Scientist: The target is a DUF2187 domain-containing protein from Lacticaseibacillus: MDTQEIALGDKVTVKKNADVPLTFKGTVEKIYVNSALLTIDDFDSEDAVVVDDLKNKTVVNFKHIRKGGKPVTAPKPEEDEKK

The starting antibody Fv, numbered sequentially along each chain, is: VH: DVQLQESGPSLVKPSQTLSLTCSVTGDSVSSDNWSWIRKFPGNRLEYMGFVYDEDRGLYNPSLKSRISITRDTSKNQYYLDLNSVTTEDTATYYCANLTKPYWGQGTLVTVSA VL: DIVLTQSPATLSVTPGNSVSLSCRASQSVDDALHWYQQKSHESPRLLIKYATTLLSGIPSRFSGSGSGTDFTLSINSVETEDFGMYFCQQTYNDPLTFGGGTKLEIK

Co-folded model of the target and the binder:
Amino acid sequence: MDTQEIALGDKVTVKKNADVPLTFKGTVEKIYVNSALLTIDDFDSEDAVVVDDLKNKTVVNFKHIRKGGKPVTAPKPEEDEKK
Amino acid sequence: DVQLQESGPSLVKPSQTLSLTCSVTGDSVSSDNWSWIRKFPGNRLEYMGFVYDEDRGLYNPSLKSRISITRDTSKNQYYLDLNSVTTEDTATYYCANLTKPYWGQGTLVTVSA
Amino acid sequence: DIVLTQSPATLSVTPGNSVSLSCRASQSVDDALHWYQQKSHESPRLLIKYATTLLSGIPSRFSGSGSGTDFTLSINSVETEDFGMYFCQQTYNDPLTFGGGTKLEIK
């Protein structure tokens, strides 16, 4: 994958860190300014209680999201208004 | 046309909870970013956070556990609750969508004894 | 937090002259730097997103440049309607932060 812009429906990975309480594979449901709402699709069975507490979805900052092993970035606007 | 309108009290006493409503027309509060931003006297702007679920948001750590941002999709509104206010919370409060963008007109809230 | 330092704090200009407003970030924000205008008693108005992209409906006398840590908003031939506050904002990292602003005033 040559582009690293995040898109709706992307299959992504997140590793547990100070801000995210589990490692999981997910799908991008919504894109915000510098974060995305991810469904939690695959996770270690030991994390099932955490996933239930999160209602099977959580917001993750782009810096913690990987697509194809590469970090993602915000979608860039088209070049639409140059004057 | 999309419009955002803040409503709530203009005067709050210290230690009380500041509660504001943003009413949105022309777009759904369940769609993308719906945020609160405040502007202090002296023109300093502070991003407070956004709502992503009926009772869940992502908040500025500087507000710690004092802040709650929630939404009600049936009313197409979202809300700010800021607990334990002090005079330093006196500011103009804006609701905003930061991706389109849209901004409300702002509402001045004064925290005074 | 990423600190955005705007300079000068106040800029006095005669209409018709051109000005440049500076925003410096405490660490790289790549191109995730945006410029707002706010006039008295109005809401902030987004002028430029991602350092250089002018929003629809914004006069072409506004332009943005820079990347990383040093950013500039330029106004070519300032008009009387341009006076007010200008803020930069970064969306690279949480929390989102704003600069302290530059007041553009007549004279």

Where does it sit?

Colleague: Over the target's K30 to L37 stretch, its L54 to K63 region, and K76 and P77. All structures and binding outcomes here are computed, not measured.

Scientist: Does heavy-chain Y52→T reduce affinity?

Colleague: Yes, predicted affinity falls sharply. This CDR-H2 tyrosine rests against target Y32, L37 and V59. Threonine is probably too short to cover that hydrophobic patch, and no reliable pose emerges.

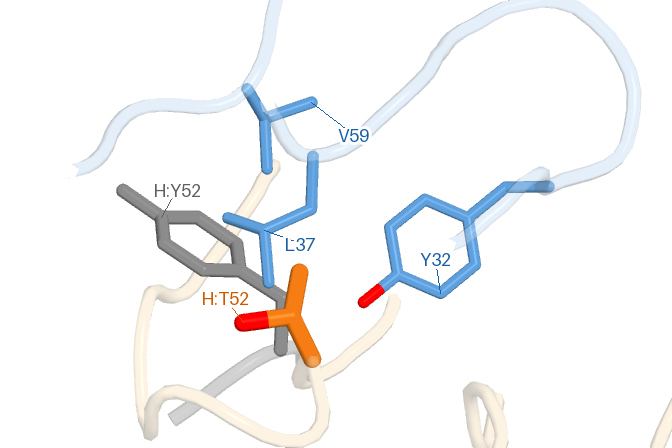
Heavy-chain Y52→T overlaid on the earlier pose near target Y32, L37 and V59, with the old side chain gray, the new orange and target residues blue. In every panel, a dashed line is a polar contact in that particular model; the discussion ignores those that don't recur across predictions.

Scientist: Does the light-chain Y92→F + L96→N variant lose affinity?

Colleague: Yes, a great deal in the prediction. In CDR-L3, Y92 only grazes target N34, while L96 packs against target V33. A polar amide may suit that valine poorly, but the substitutions aren't separated.

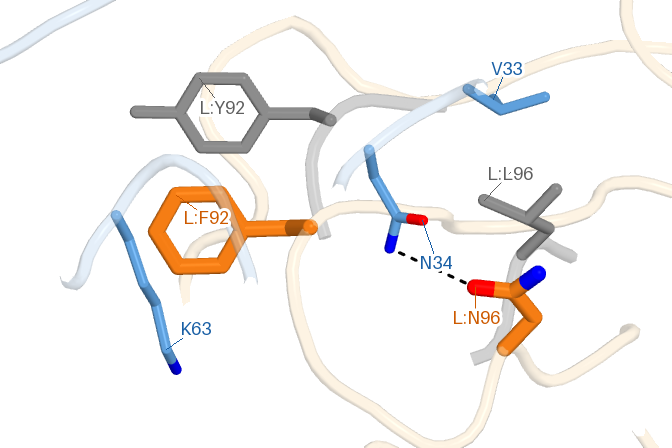
Light-chain Y92→F + L96→N near target V33, N34 and K63.

Scientist: True or false: heavy-chain R56→W + light-chain Y92→T + D94→S strengthens binding.

Colleague: False; modelled binding is far weaker. Heavy-chain R56 hydrogen-bonds to the backbone of target L54 and K57, and light-chain D94 to target N34 and N61. Tryptophan and serine probably cannot reproduce those bonds.

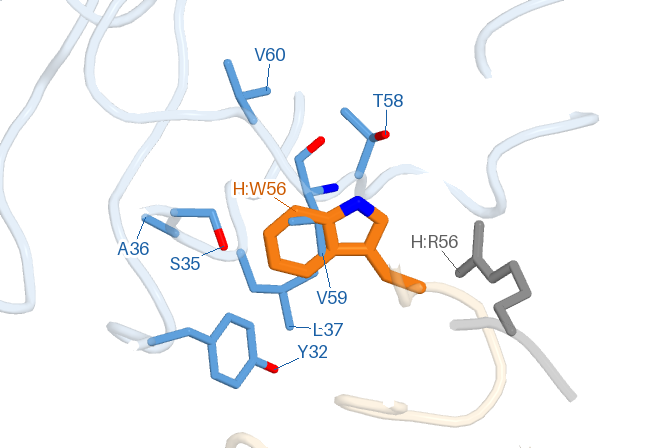
Heavy-chain R56→W overlaid on the earlier pose near target Y32, L37 and V59.

Scientist: Does heavy-chain R56→D + light-chain K49→Q sacrifice binding strength?

Colleague: Yes, heavily, by prediction. Heavy-chain R56 lies against the like-charged target K55, so an acid looks attractive, but aspartate cannot donate hydrogen bonds to backbone carbonyls. Light-chain K49, in the framework, only brushes target P77.

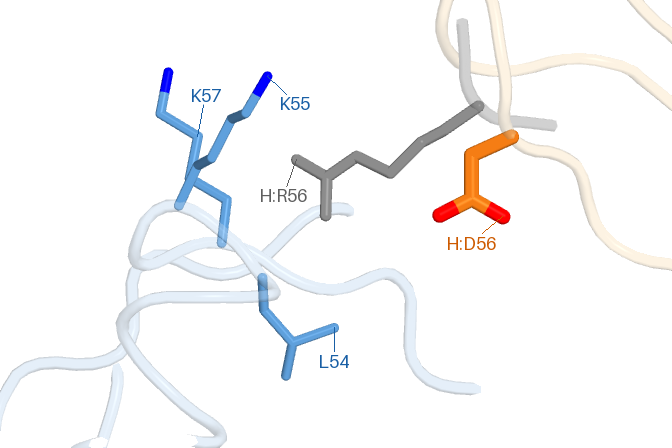
Heavy-chain R56→D near target L54, K55 and K57.

Scientist: Is complex formation favoured or disfavoured by heavy-chain D32→G?

Colleague: Favoured, in the model, making this the baseline. The CDR-H1 aspartate skims target I31 and Y32; glycine skims only Y32, and light-chain N93 gains packing against target K63. Shedding a charge with no partner may help the loop settle.

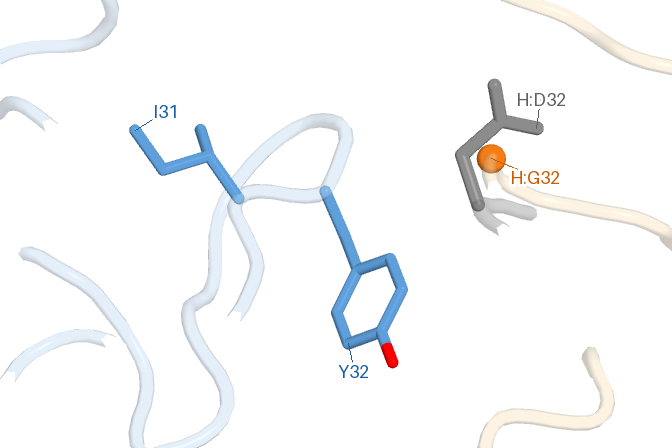
Heavy-chain D32→G near target I31 and Y32.

Scientist: Does heavy-chain N33→Q reduce affinity?

Colleague: Yes, predicted affinity drops steeply. The asparagine packs against target V33. The longer amide may not fit these surroundings, though no dependable pose is available to show why.

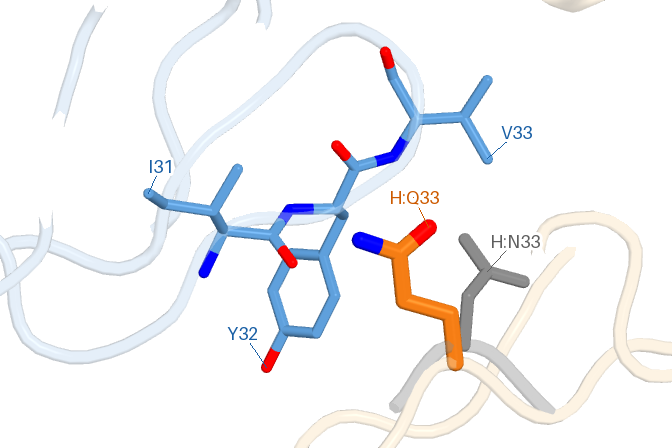
Heavy-chain N33→Q overlaid on the earlier pose near target I31, Y32 and V33.

Scientist: Does the heavy-chain N33→Q + K100→R + light-chain T91→V variant lose affinity?

Colleague: Yes, the computed loss is large. Heavy-chain K100 in CDR-H3 has no lasting contact, and light-chain T91 lies against target V33. Changing them doesn't rescue the glutamine, which already lowers the prediction alone.

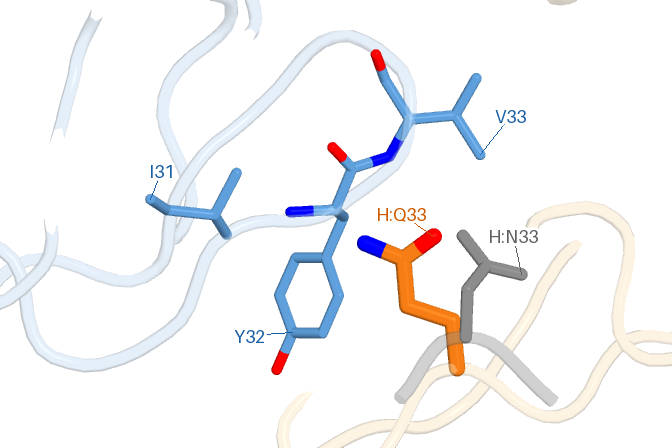
Heavy-chain N33→Q overlaid on the earlier pose beside target I31, Y32 and V33.

Scientist: True or false: heavy-chain Y52→S + light-chain Y92→M strengthens binding.

Colleague: False; expected binding is much weaker. Light-chain Y92 is marginal to target N34 and N61. Serine, like threonine, would leave the target's Y32, L37 and V59 uncovered, the likelier cause.

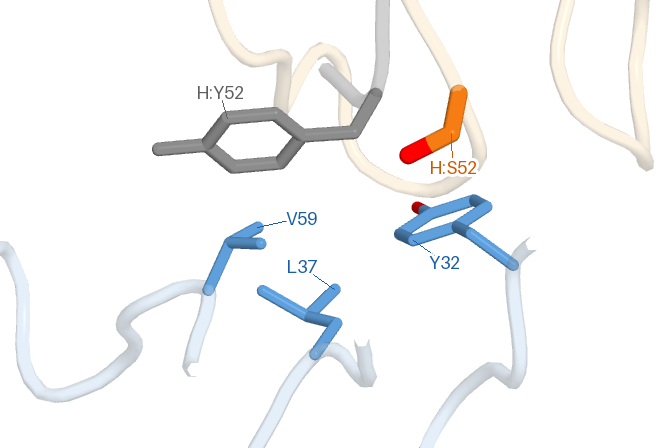
Heavy-chain Y52→S overlaid on the earlier pose near target Y32, L37 and V59.

Scientist: Does light-chain S56→R + L96→P sacrifice binding strength?

Colleague: Yes, severely, in the model. S56 in CDR-L2 has no stable contact and L96 now only grazes target N34, so contacts explain little. Proline might distort CDR-L3.

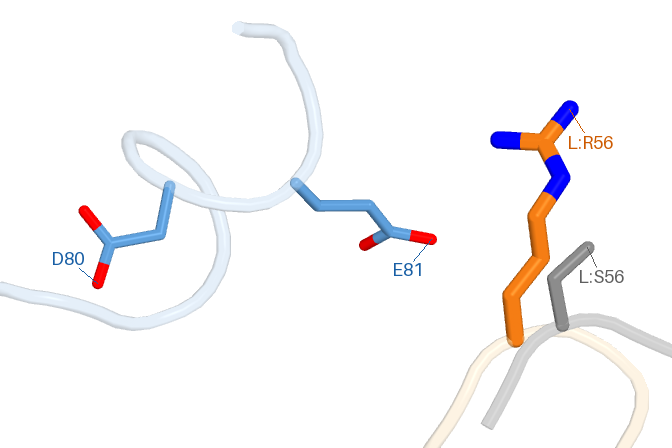
Light-chain S56→R near target D80 and E81.

Scientist: Is complex formation favoured or disfavoured by heavy-chain N33→Q + Y52→F + light-chain A32→G?

Colleague: Favoured, by prediction, and all three join the baseline. Heavy-chain Q33 packs against target Y32 and V33 and hydrogen-bonds to V33's backbone. Heavy-chain F52 keeps the tyrosine's packing without its hydroxyl, while light-chain position 32 stays out of contact. Light-chain T91 trades packing on target V33 for a backbone bond to N34. Since glutamine fares badly alone, its fit apparently depends on one or both companions.

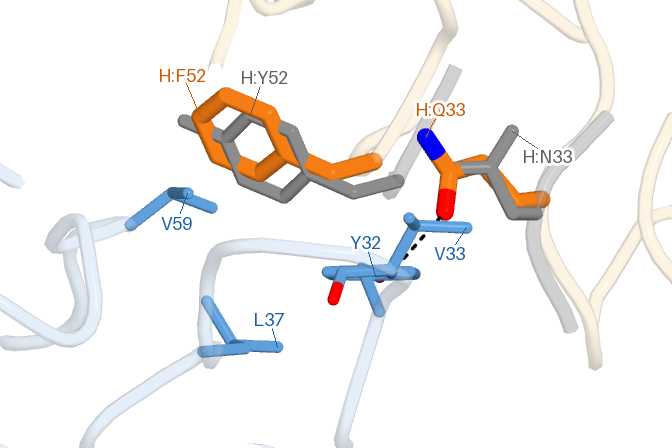
Heavy-chain N33→Q + Y52→F near target Y32, V33, L37 and V59.

Scientist: Does heavy-chain F52→L + T99→I reduce affinity?

Colleague: Yes, predicted affinity plunges. Leucine is hydrophobic but lacks the flat ring that spans target Y32, L37 and V59. Isoleucine could also crowd target V33, which T99 just reaches.

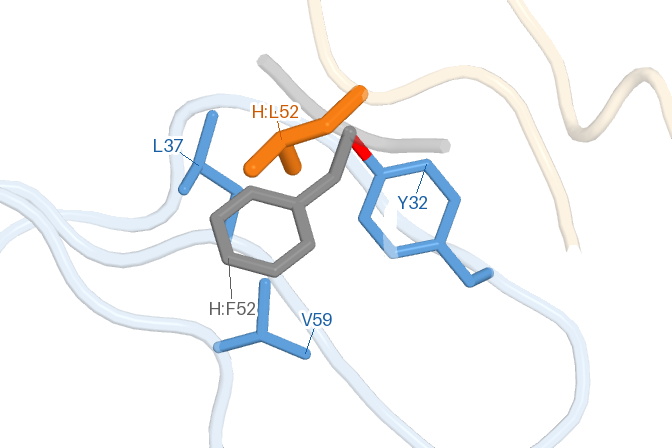
Heavy-chain F52→L near target Y32, L37 and V59.

Scientist: Does the heavy-chain S30→T + light-chain T91→V variant lose affinity?

Colleague: No, it gains predicted affinity and becomes the baseline. Heavy-chain T30 keeps the backbone bond to target K30. Light-chain V91 gives up the bond to target N34 and packs against V33, a natural nonpolar pairing. Light-chain Y50 gains a bond to that valine's backbone, and heavy-chain T99 settles against target Y32, though heavy-chain Q33 loses its V33 packing. Neither substitution earns sole credit.

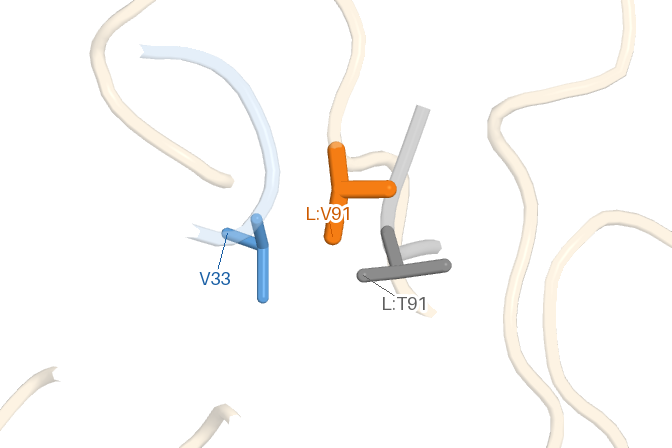
Light-chain T91→V beside target V33.

Scientist: True or false: heavy-chain R56→K + light-chain S56→D + V91→I strengthens binding.

Colleague: False; computed binding is far weaker. Lysine keeps the charge but lacks arginine's forked head, which probably bridges the backbone of target L54 and K57. Isoleucine may also be too bulky against target V33.

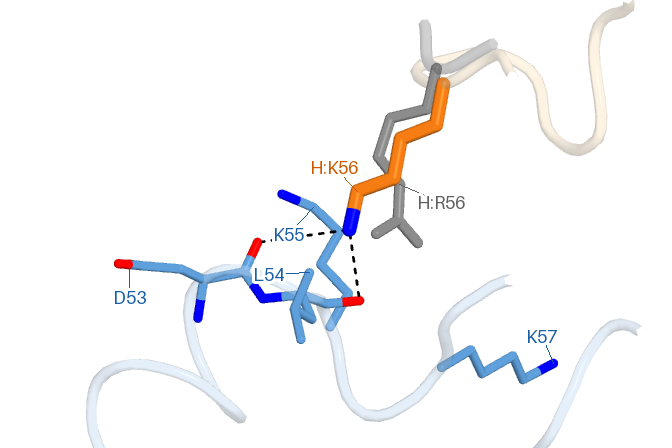
Heavy-chain R56→K near target L54, K55 and K57.

Scientist: Does heavy-chain F52→Y + D55→N + G57→A sacrifice binding strength?

Colleague: Yes, the predicted cost is large. Asparagine cannot keep D55's salt bridge to target K55, and alanine may strain CDR-H2 at the noncontacting G57. Tyrosine serves in earlier baselines but might now conflict with heavy-chain Q33. The cause remains unresolved.

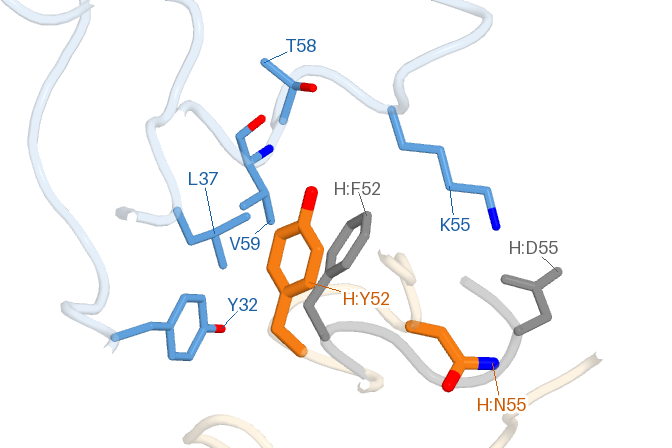
Heavy-chain F52→Y + D55→N overlaid on the earlier pose near target L37, K55 and V59.

Scientist: Is complex formation favoured or disfavoured by heavy-chain Q33→Y + F50→L + D53→E?

Colleague: Strongly disfavoured, in the model. Tyrosine probably cannot mimic Q33's bond to the target V33 backbone, and leucine removes a ring lying against target Y32 and V59. D53 scarcely reaches target K55.

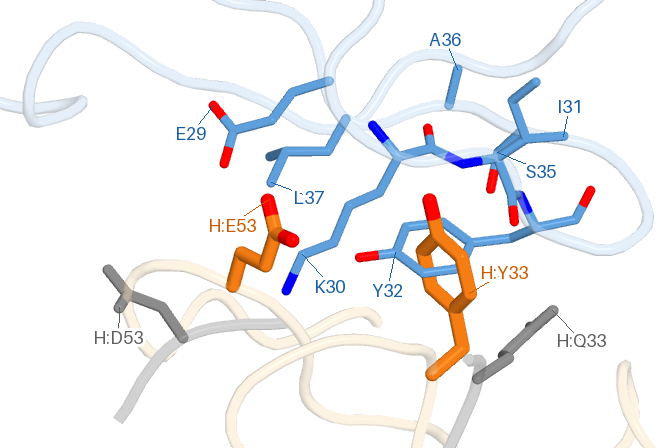
Heavy-chain Q33→Y + D53→E overlaid on the earlier pose near target K30, I31 and Y32.

Scientist: Does heavy-chain W34→P + D55→E + light-chain N93→D reduce affinity?

Colleague: No, predicted affinity rises, and the baseline takes all three. Light-chain D93 turns a hydrogen bond with target K63 into a salt bridge. Heavy-chain E55 loses the bridge to target K55, so that appears dispensable. Heavy-chain position 34 makes no steady contact either way, but heavy-chain L98 now packs against target V33, and heavy-chain R71 no longer sits near the like-charged target K30. The contributions can't be separated.

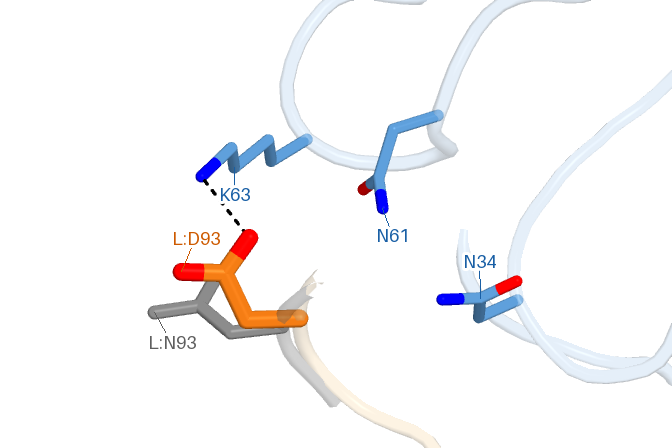
Light-chain N93→D near target N34, N61 and K63.

Scientist: Does the heavy-chain T30→N + light-chain Y50→P + L96→D variant lose affinity?

Colleague: Yes, predicted affinity falls, though less drastically. Heavy-chain N30 keeps the backbone bond to target K30, and light-chain D96 gains a bond to target N34. But proline forfeits light-chain Y50's bond to target V33 and packing on A74. Heavy-chain L98 also leaves V33, and heavy-chain R71 approaches K30 again. These losses probably outweigh the gains.

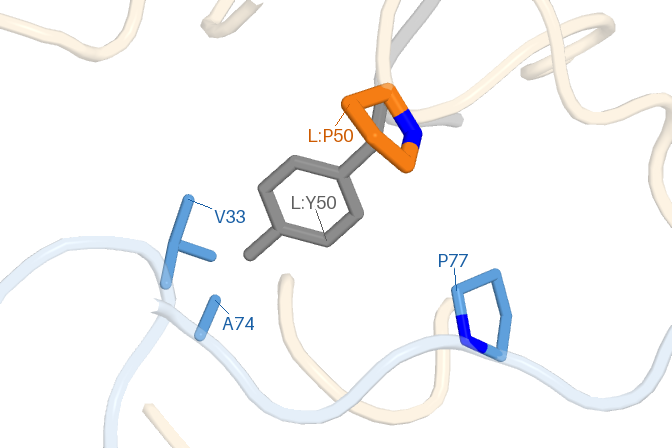
Light-chain Y50→P near target V33, A74 and P77.

Scientist: Which design is best overall?

Colleague: The baseline from step 16, predicted to bind far better than the start, with a confidently modelled interface: VH: DVQLQESGPSLVKPSQTLSLTCSVTGDSVTSGQPSWIRKFPGNRLEYMGFVFDEERGLYNPSLKSRISITRDTSKNQYYLDLNSVTTEDTATYYCANLTKPYWGQGTLVTVSA VL: DIVLTQSPATLSVTPGNSVSLSCRASQSVDDGLHWYQQKSHESPRLLIKYATTLLSGIPSRFSGSGSGTDFTLSINSVETEDFGMYFCQQVYDDPLTFGGGTKLEIK

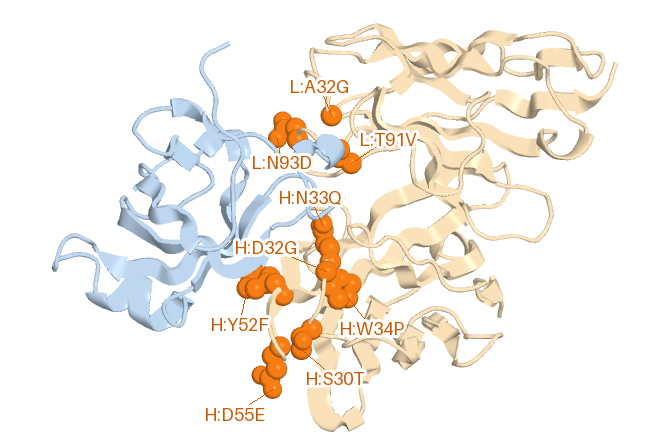
The whole final complex, target pale blue and binder pale orange, with side chains that differ from the start as orange spheres.

Scientist: What does this target want from a binder?

Colleague: The predictions favour close packing around its Y32, V33, L37 and V59: aromatic rings at heavy-chain 50 and 52, with heavy-chain L98 and light-chain V91 against V33. They favour hydrogen bonds to its backbone from heavy-chain R56, light-chain Y50 and, given suitable neighbours, heavy-chain Q33, with glycine just before it. Acids suit light-chain 31, 93 and 94, facing target K76, K63 and the N34/N61 pair respectively.

They argue against nonaromatic residues at heavy-chain 52, replacing heavy-chain R56, and proline at light-chain 50 or 96, though most of that evidence comes from combined substitutions.